# Mutating a minibinder against phosphoglycolate phosphatase

The target is phosphoglycolate phosphatase from Alphaproteobacteria: MSKPSEYKAVLFDKDGTLFSFTATWGTFCDRMISHLASTDETLKDRLAETVGYDRHAGQFKTGSLIVSASAGEVDEAWADLAPNHDLAAVETLTRQELNSLPLVPTCDLNKVMGMLKAQGLKLGVTTNDYEQGAISQLAEAEVTSLFDFVCGSDSGYGRKPGPGMIHGFCELNGLTPDEVIFVGDSTHDMHCGRNAGAGLCVGVLTGPATRTELETTANIVLSSVAQLPDFLLNHTSGE

The starting design is a 73-residue minibinder: SEELRREEVELERDGKRYLVKFRQFRMSKGGIWAQVKAFEILPDGSLKQVAFALYDDEAARDVELAVERILNK

The two are predicted to dock like this:
């Protein structure tokens, strides 16, 4: 539902929103399970199940250790099941795979961000990761100059679900929170948008949260960021 | 990304004093980008951030161009 005033900006979460959580962490799980189980399909299923990963759908279950736990907890769960690998061997493989883990954009970021900028919107990125890492990831995706704001947990605006990142963006750009659309893939993103007074809180399904979980606090849930330009044209102009 | 260069430029424009911080980086693919932050220097000497920009074009290599662009945002 559009608001009486025009939206002037979109702020995005990074992980699960601009970059696919599932494609990245699904790849990690698939590789680790292959290392630990080789061709033993029964063991592959058990390794996936113990960390809450559906390896046939490439999806994560609620409560997945990959989503919520430390790397150490994941390593221990796998070491308990893998007959040919002790904990130290699992830890070594995990570190190796984390170092080569691909970043998978959720869409053609240049095209989608370009469409939003063509609608006159300022764009920003928020993350509970550190600022420099987020900027480096955007640079590797070749979309750095499209964003008017990037902040992380170390940027001086606090962490999500606190409202500080959205308020900081607004202050720098002469905006009020009700002129901002906040887009994220998690319930703490939706709470961040609500806590800040964002004009529209958009949940996306490219992270680990389900539609049902996001609908408790999001105004709208979309399949991905790629749907946002058309959504805004159809729901914030005309009727 | 590897940080290559860091510059700070203090200047006055339209009766206000500014500090612009420029940081240049090299991407793993070999391209260059810059992070630029502008601060107003208030009468009491404190800094208030007034602008942020990321450049991956000519302004990523040219501090004077980056300063001009960010202060005209």
């Amino acid at each position: 539902m559009s608001k009486p005033s025009e939206y002037k900006a979109v702020l995005f979460d990074k992980d699960g929103t601009l970059f696919s959580f599932t494609a990245t962490w699904g790849t990690f799980c698939d590789r680790m399970i292959s290392h630990l189980a080789s061709t033993d399909e029964t063991l592959k299923d058990r390794l996936a199940e113990t960390v809450g990963y559906d390896r046939h759908a490439g999806q994560f279950k609620t409560g997945s250790l990959i989503v919520s736990a430390s790397a150490g907890e994941v390593d221990e769960a796998w070491a308990d099941l893998a007959p040919n690998h002790d904990l130290a061997a699992v830890e070594t493989l995990t570190r190796q795979e984390l170092n080569s883990l691909p970043l998978v954009p959720t869409c053609d970021l240049n095209k989608v961000m370009g469409m939003l900028k063509a609608q006159g919107l300022k764009l920003g990125v928020t993350t509970n990761d550190y600022e420099q890492g987020a900027i480096s990831q955007l640079a590797e995706a070749e979309v750095t100059s499209l964003f008017d704001f990037v902040c992380g947990s170390d940027s001086g605006y606090g962490r999500k679900p606190g409202p500080g990142m959205i308020h900081g963006f607004c202050e720098l750009n002469g905006l009020t929170p009700d002129e901002v659309i906040f887009v994220g893939d998690s319930t703490h993103d939706m709470h961040c948008g609500r806590n800040a007074g964002a004009g529209l809180c958009v949940g996306v399904l490219t992270g680990p949260a389900t539609r049902t979980e996001l609908e408790t606090t999001a105004n709208i849930v979309l399949s991905s960021v790629a749907q946002l330009p058309d959504f805004l044209l159809n729901h914030t102009s005309g009727e | 990304s590897e940080e290559l260069r860091r510059e700070e430029v203090e200047l006055e424009r339209d009766g206000k004093r500014y500090l612009v911080k420029f940081r240049q980086f090299r991407m793993s693919k070999g391209g260059i980008w810059a992070q630029v932050k502008a601060f107003e220097i208030l009468p009491d000497g404190s800094l208030k951030q007034v602008a942020f920009a990321l450049y991956d074009d000519e302004a990523a290599r040219d501090v004077e161009l980056a300063v001009e662009r960010i202060l005209n945002k």

The site centres on a helical stretch of the target, where the hydrophobic I135 and A139 lie among the polar E131, Q132, S136 and E140. Beside it are T144 and S145, and a loop leading into a strand at D148, F149 and V150. The binder meets this surface mainly with its strands 2, 3 and 4 and their loops. All structures and outcomes here are computed, and none is measured. Each trial is compared with the parent sequence, the best design up to that point.

## 1. L54T/Y55G

Both mutations are in binder strand 4, where L54 packs against the target's I135 and T144 and Y55 makes no consistent target contact. Predicted affinity falls, and the binder can no longer be placed with confidence. Threonine may be too short and polar to cover I135, while glycine could loosen the strand. The two effects cannot be separated here.

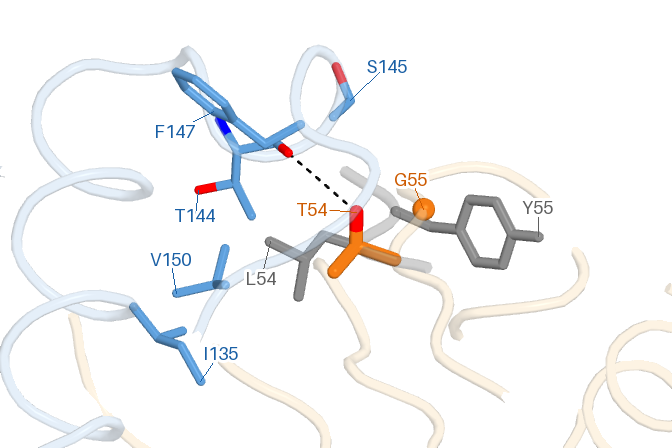
L54T/Y55G near I135, T144 and V150, with old side chains in gray, new ones in orange and target residues in blue. Dashes in these pictures mark polar contacts in a single prediction; the text goes by what most predictions agree on, which may be fewer bonds.

## 2. S1L/K29Y

The binder's N-terminal S1 grazes the target's S136 and E140, and its loop residue K29 lies just within reach of E140 and E142. The modelled interaction gets weaker, with no reliable binding geometry. Both mutations bring greasier side chains to a polar edge, and K29Y removes a positive charge near acidic residues, so either could be responsible.

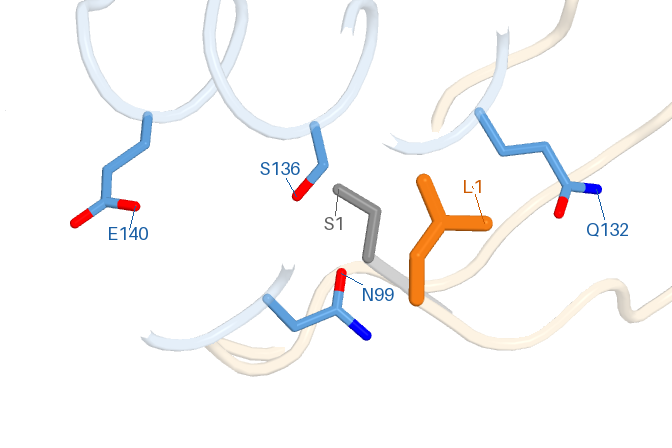
S1L with the target's N99, Q132, S136 and E140.

## 3. L54F

Binder L54, which rests on the target's I135 and T144, is now mutated alone to a larger hydrophobic residue. The variant is a poorer predicted binder, and its position on the target is uncertain. A rigid ring probably fits badly in the space that leucine occupies, suggesting that hydrophobicity is not enough here.

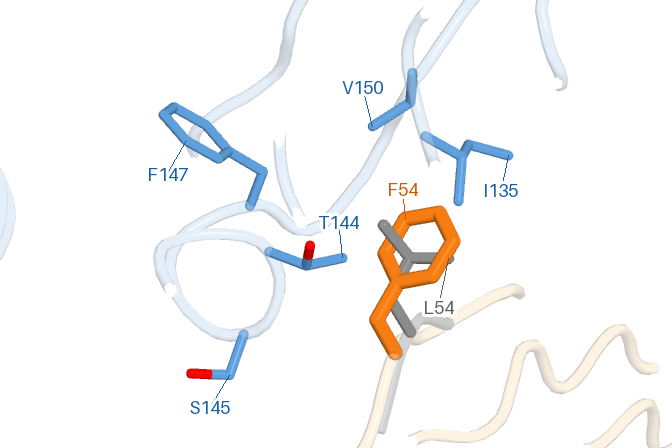
L54F beside the target's I135, T144, F147 and V150.

## 4. F52W

F52, also in binder strand 4, lies against the target's D148, F149 and V150. With tryptophan, computed binding goes down and no convincing complex emerges. The indole keeps the aromatic character but is wider, and it may hold the strand away from the target.

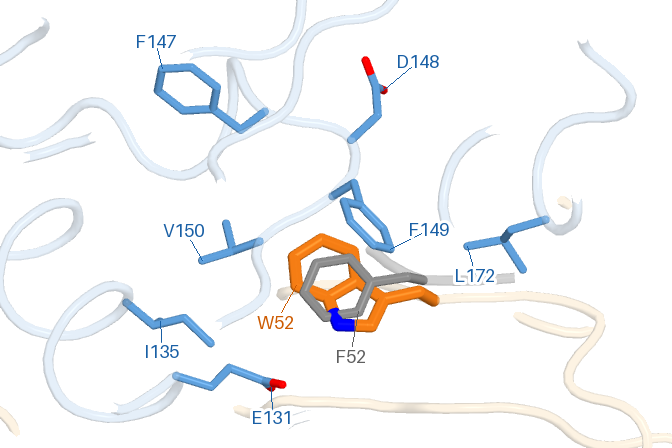
F52W among the target's I135, D148, F149 and V150.

## 5. D56Y

In the loop after strand 4, binder D56 hydrogen-bonds to the target's S145. Replacing it with tyrosine is predicted to be damaging and leaves the docking unresolved. A short carboxylate is a good partner for a serine hydroxyl, whereas tyrosine carries its polar group much farther out and probably cannot reproduce that bond.

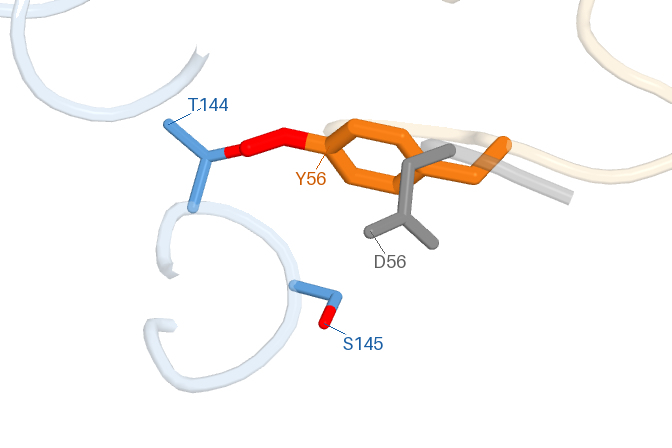
D56Y next to the target's T144 and S145.

## 6. E64G

E64 sits in the binder's helix and has no persistent contact with the target. Predicted affinity rises with glycine, and E64G joins the parent sequence. G64 does not engage the target either, though binder Q35 now packs on the target's I135. Removing a negative charge could help against an acidic site, but glycine usually destabilizes helices, and the contacts offer no clear explanation.

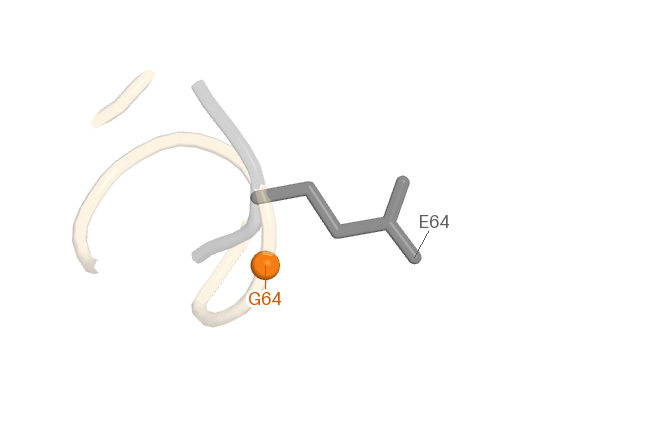
E64G, with no target residue close enough to be drawn.

## 7. F25L

F25 in binder strand 2 packs against the target's Q132. Leucine makes a poorer predicted binder, for which no dependable arrangement is found. A flat ring can lie broadly over a glutamine side chain, and the smaller, branched leucine presumably cannot supply the same surface.

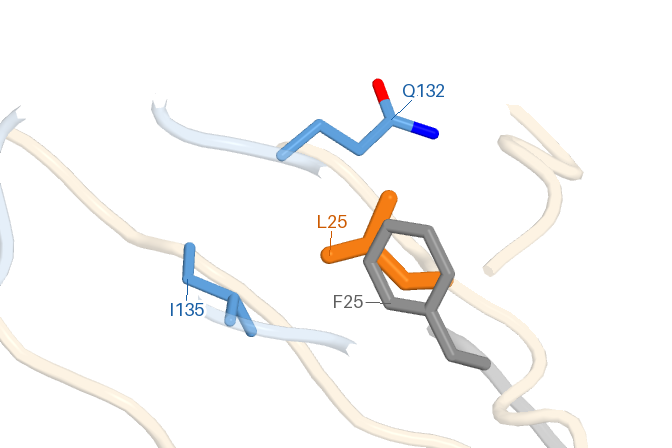
F25L facing the target's Q132 and I135.

## 8. M27N

Farther along strand 2, binder M27 rests on the target's A139. With asparagine the modelled interaction gets stronger, and M27N is carried forward alongside E64G. N27 still packs on A139 and also hydrogen-bonds to its backbone. That bond is the likely gain: an alanine offers little side chain to grip, but a short amide can make use of its main chain.

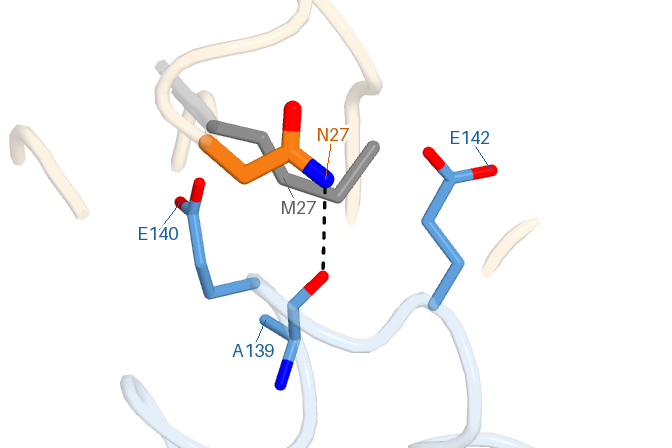
M27N with the target's A139, E140 and E142.

## 9. R23Q/L54S

Binder R23, in strand 2, hydrogen-bonds to the target's Q132, while binder L54 covers I135 and T144. Computed binding goes down sharply. Q23 only brushes Q132, and S54 keeps T144 but loses I135. Other binder contacts shift too: N27 packs on E140 instead of A139, W33 reaches T144, and the S1 backbone bonds to S136.

Neither mutation is isolated, but threonine, phenylalanine and serine at position 54 have all appeared in poorer predicted binders, consistent with a need for leucine's size and shape.

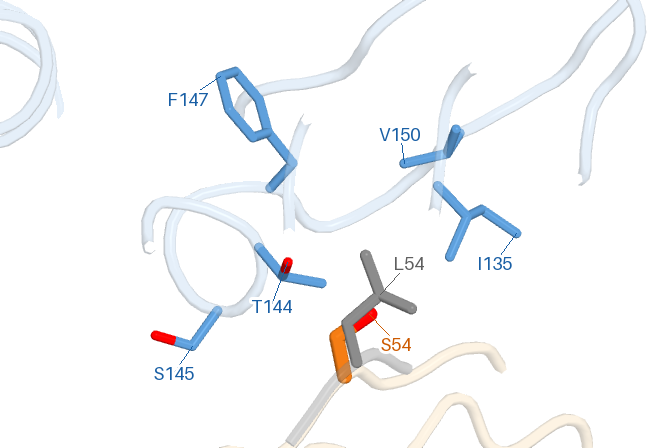
L54S near the target's I135, T144 and V150.

## 10. S28T

Binder S28, in the loop after strand 2, hydrogen-bonds to the target's E140 through both its backbone and its side chain. Threonine is predicted to be tolerated, with no real gain, so the parent sequence keeps serine. T28 preserves the bonds and adds some packing on E140. The shared hydroxyl and backbone seem to matter more than the extra methyl group.

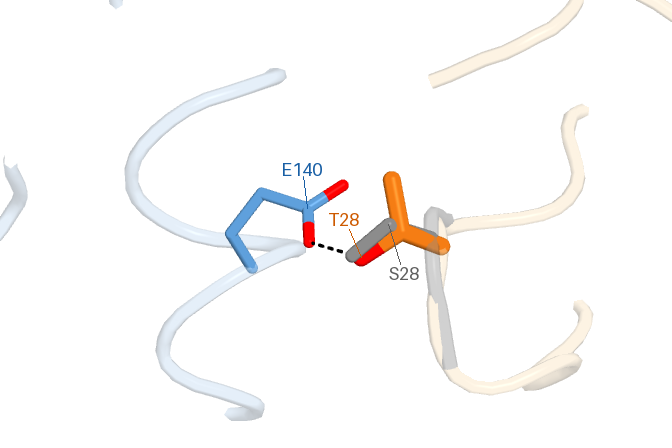
S28T against the target's E140.

## 11. W33Y/Q35K

These residues are neighbours on one face of binder strand 3. W33 packs on the target's I135 and A139, and Q35 hydrogen-bonds to E131 while touching I135. Predicted affinity rises greatly, and both mutations enter the parent sequence.

Y33 retains the packing on I135 and A139 and adds a hydrogen bond to Q132. K35 forms a salt bridge with E131, bonds to Q132 and still lies against I135. Elsewhere in the binder, S1 gains a hydrogen bond to S136 and R23 loses its bond to Q132. Each new side chain combines a nonpolar body with a polar tip, which plausibly suits an isoleucine flanked by polar residues. How the benefit divides between them is unknown.

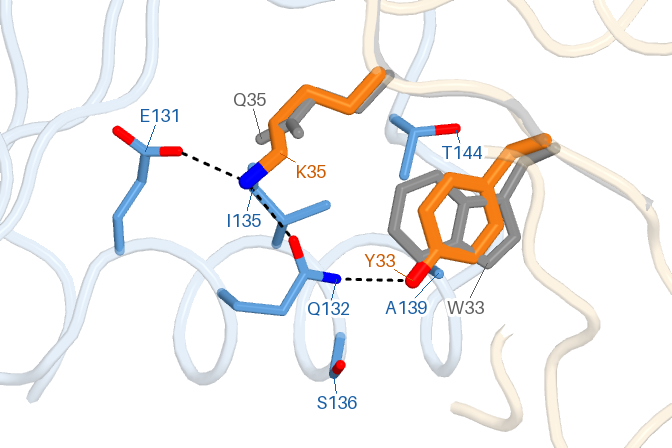
W33Y/Q35K with the target's E131, Q132, I135 and A139.

## 12. S28T

The same mutation is tried in the updated parent sequence, where binder S28 still hydrogen-bonds to the target's E140. Computed binding is essentially unchanged, and serine stays. T28 again keeps the bonds and adds packing, so the two residues appear interchangeable in both backgrounds.

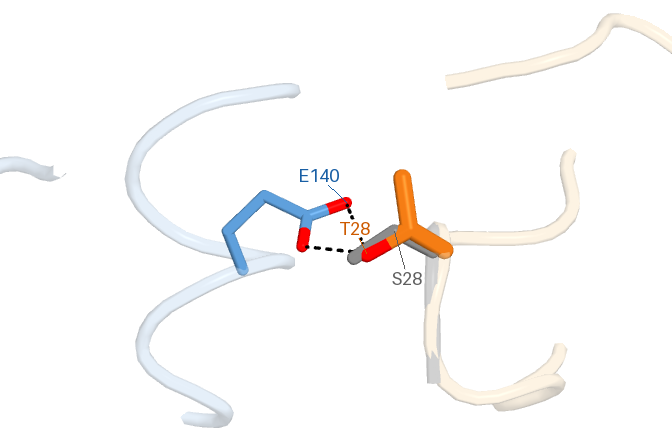
S28T and the target's E140.

## 13. Y33H/V50I

Binder Y33 bonds to the target's Q132 and packs on I135 and A139, while V50 in strand 4 makes only glancing contact with the target's L172. The modelled interaction gets weaker. H33 touches A139 and T144 but gives up both Q132 and I135, and binder S1 loses its bond to S136. I50 remains as marginal as valine was. The shorter reach of histidine is the likelier cause, although a contribution from V50I cannot be excluded.

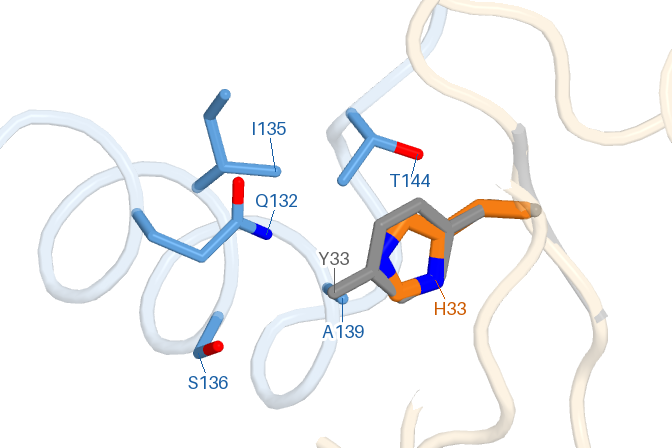
Y33H near the target's Q132, I135, A139 and T144.

## 14. S1M

In the parent sequence, binder S1 both packs on the target's S136 and hydrogen-bonds to it. Methionine is predicted to be damaging. M1 keeps the packing without the bond, and binder Y33 also loses its bond to Q132. Together with the S1L/K29Y result, this suggests that a small polar residue suits the terminus better than a larger hydrophobic one.

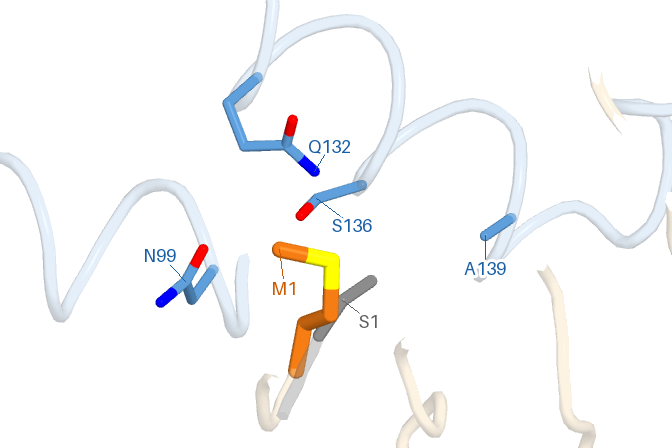
S1M beside the target's Q132, S136 and A139.

## 15. K37M

K37 in binder strand 3 forms a salt bridge with the target's E131. Methionine, similar in shape but uncharged, gives a far poorer predicted binder. M37 makes no lasting target contact, and the neighbouring K35 loses its bond to Q132 and its packing on I135. The charge pair probably helps to position this part of the strand, so removing it costs more than the salt bridge itself.

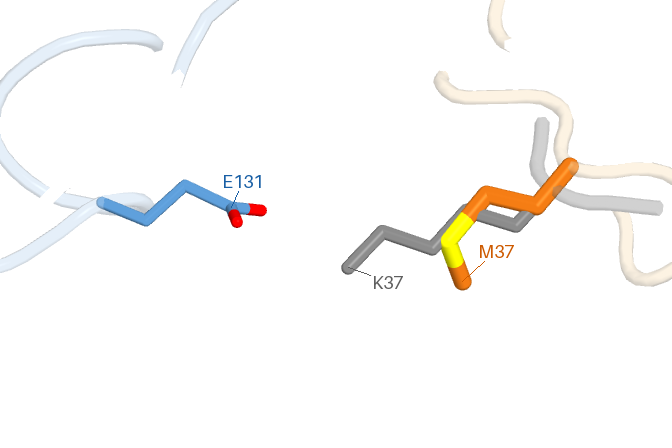
K37M opposite the target's E131.

## The final design

The best design comes from trial 11 and carries M27N/W33Y/Q35K/E64G: SEELRREEVELERDGKRYLVKFRQFRNSKGGIYAKVKAFEILPDGSLKQVAFALYDDEAARDVGLAVERILNK

It is a far better predicted binder than the starting design, and its interface is modelled with confidence.

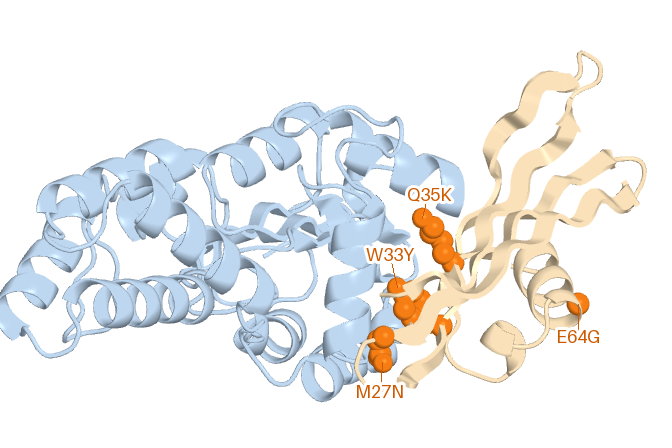
The final complex, with the target in pale blue, the binder in pale orange and side chains that differ from the start as orange spheres.

## What this target wants from a binder

The predictions favor closely fitted packing around the target's I135 and A139, bordered by matched polar contacts. On binder strand 3, that means lysines at 35 and 37 facing E131, and a tyrosine at 33 that covers the hydrophobic patch while bonding to Q132. Positions 33 and 35 are supported as a pair. The preferred packing residues elsewhere are phenylalanine at 25 over Q132, phenylalanine at 52 against D148 to V150, and leucine at 54 between I135 and T144.

At the edges, the models favor short polar side chains: serine at 1 for the target's S136, asparagine at 27 for the A139 backbone, serine or threonine at 28 for E140, and aspartate at 56 for S145. Binder K29 adds a salt bridge to E142 and a bond to the E140 backbone in the final complex, though it is never mutated alone. Glycine at 64 is favored for reasons that remain unclear.

The predictions argue against removing the charge at 37, enlarging 52 or 54, shrinking 25, and putting bulky residues at 1 or 56. Small polar residues at 54 and histidine at 33 also look unfavorable, though that evidence comes only from paired mutations.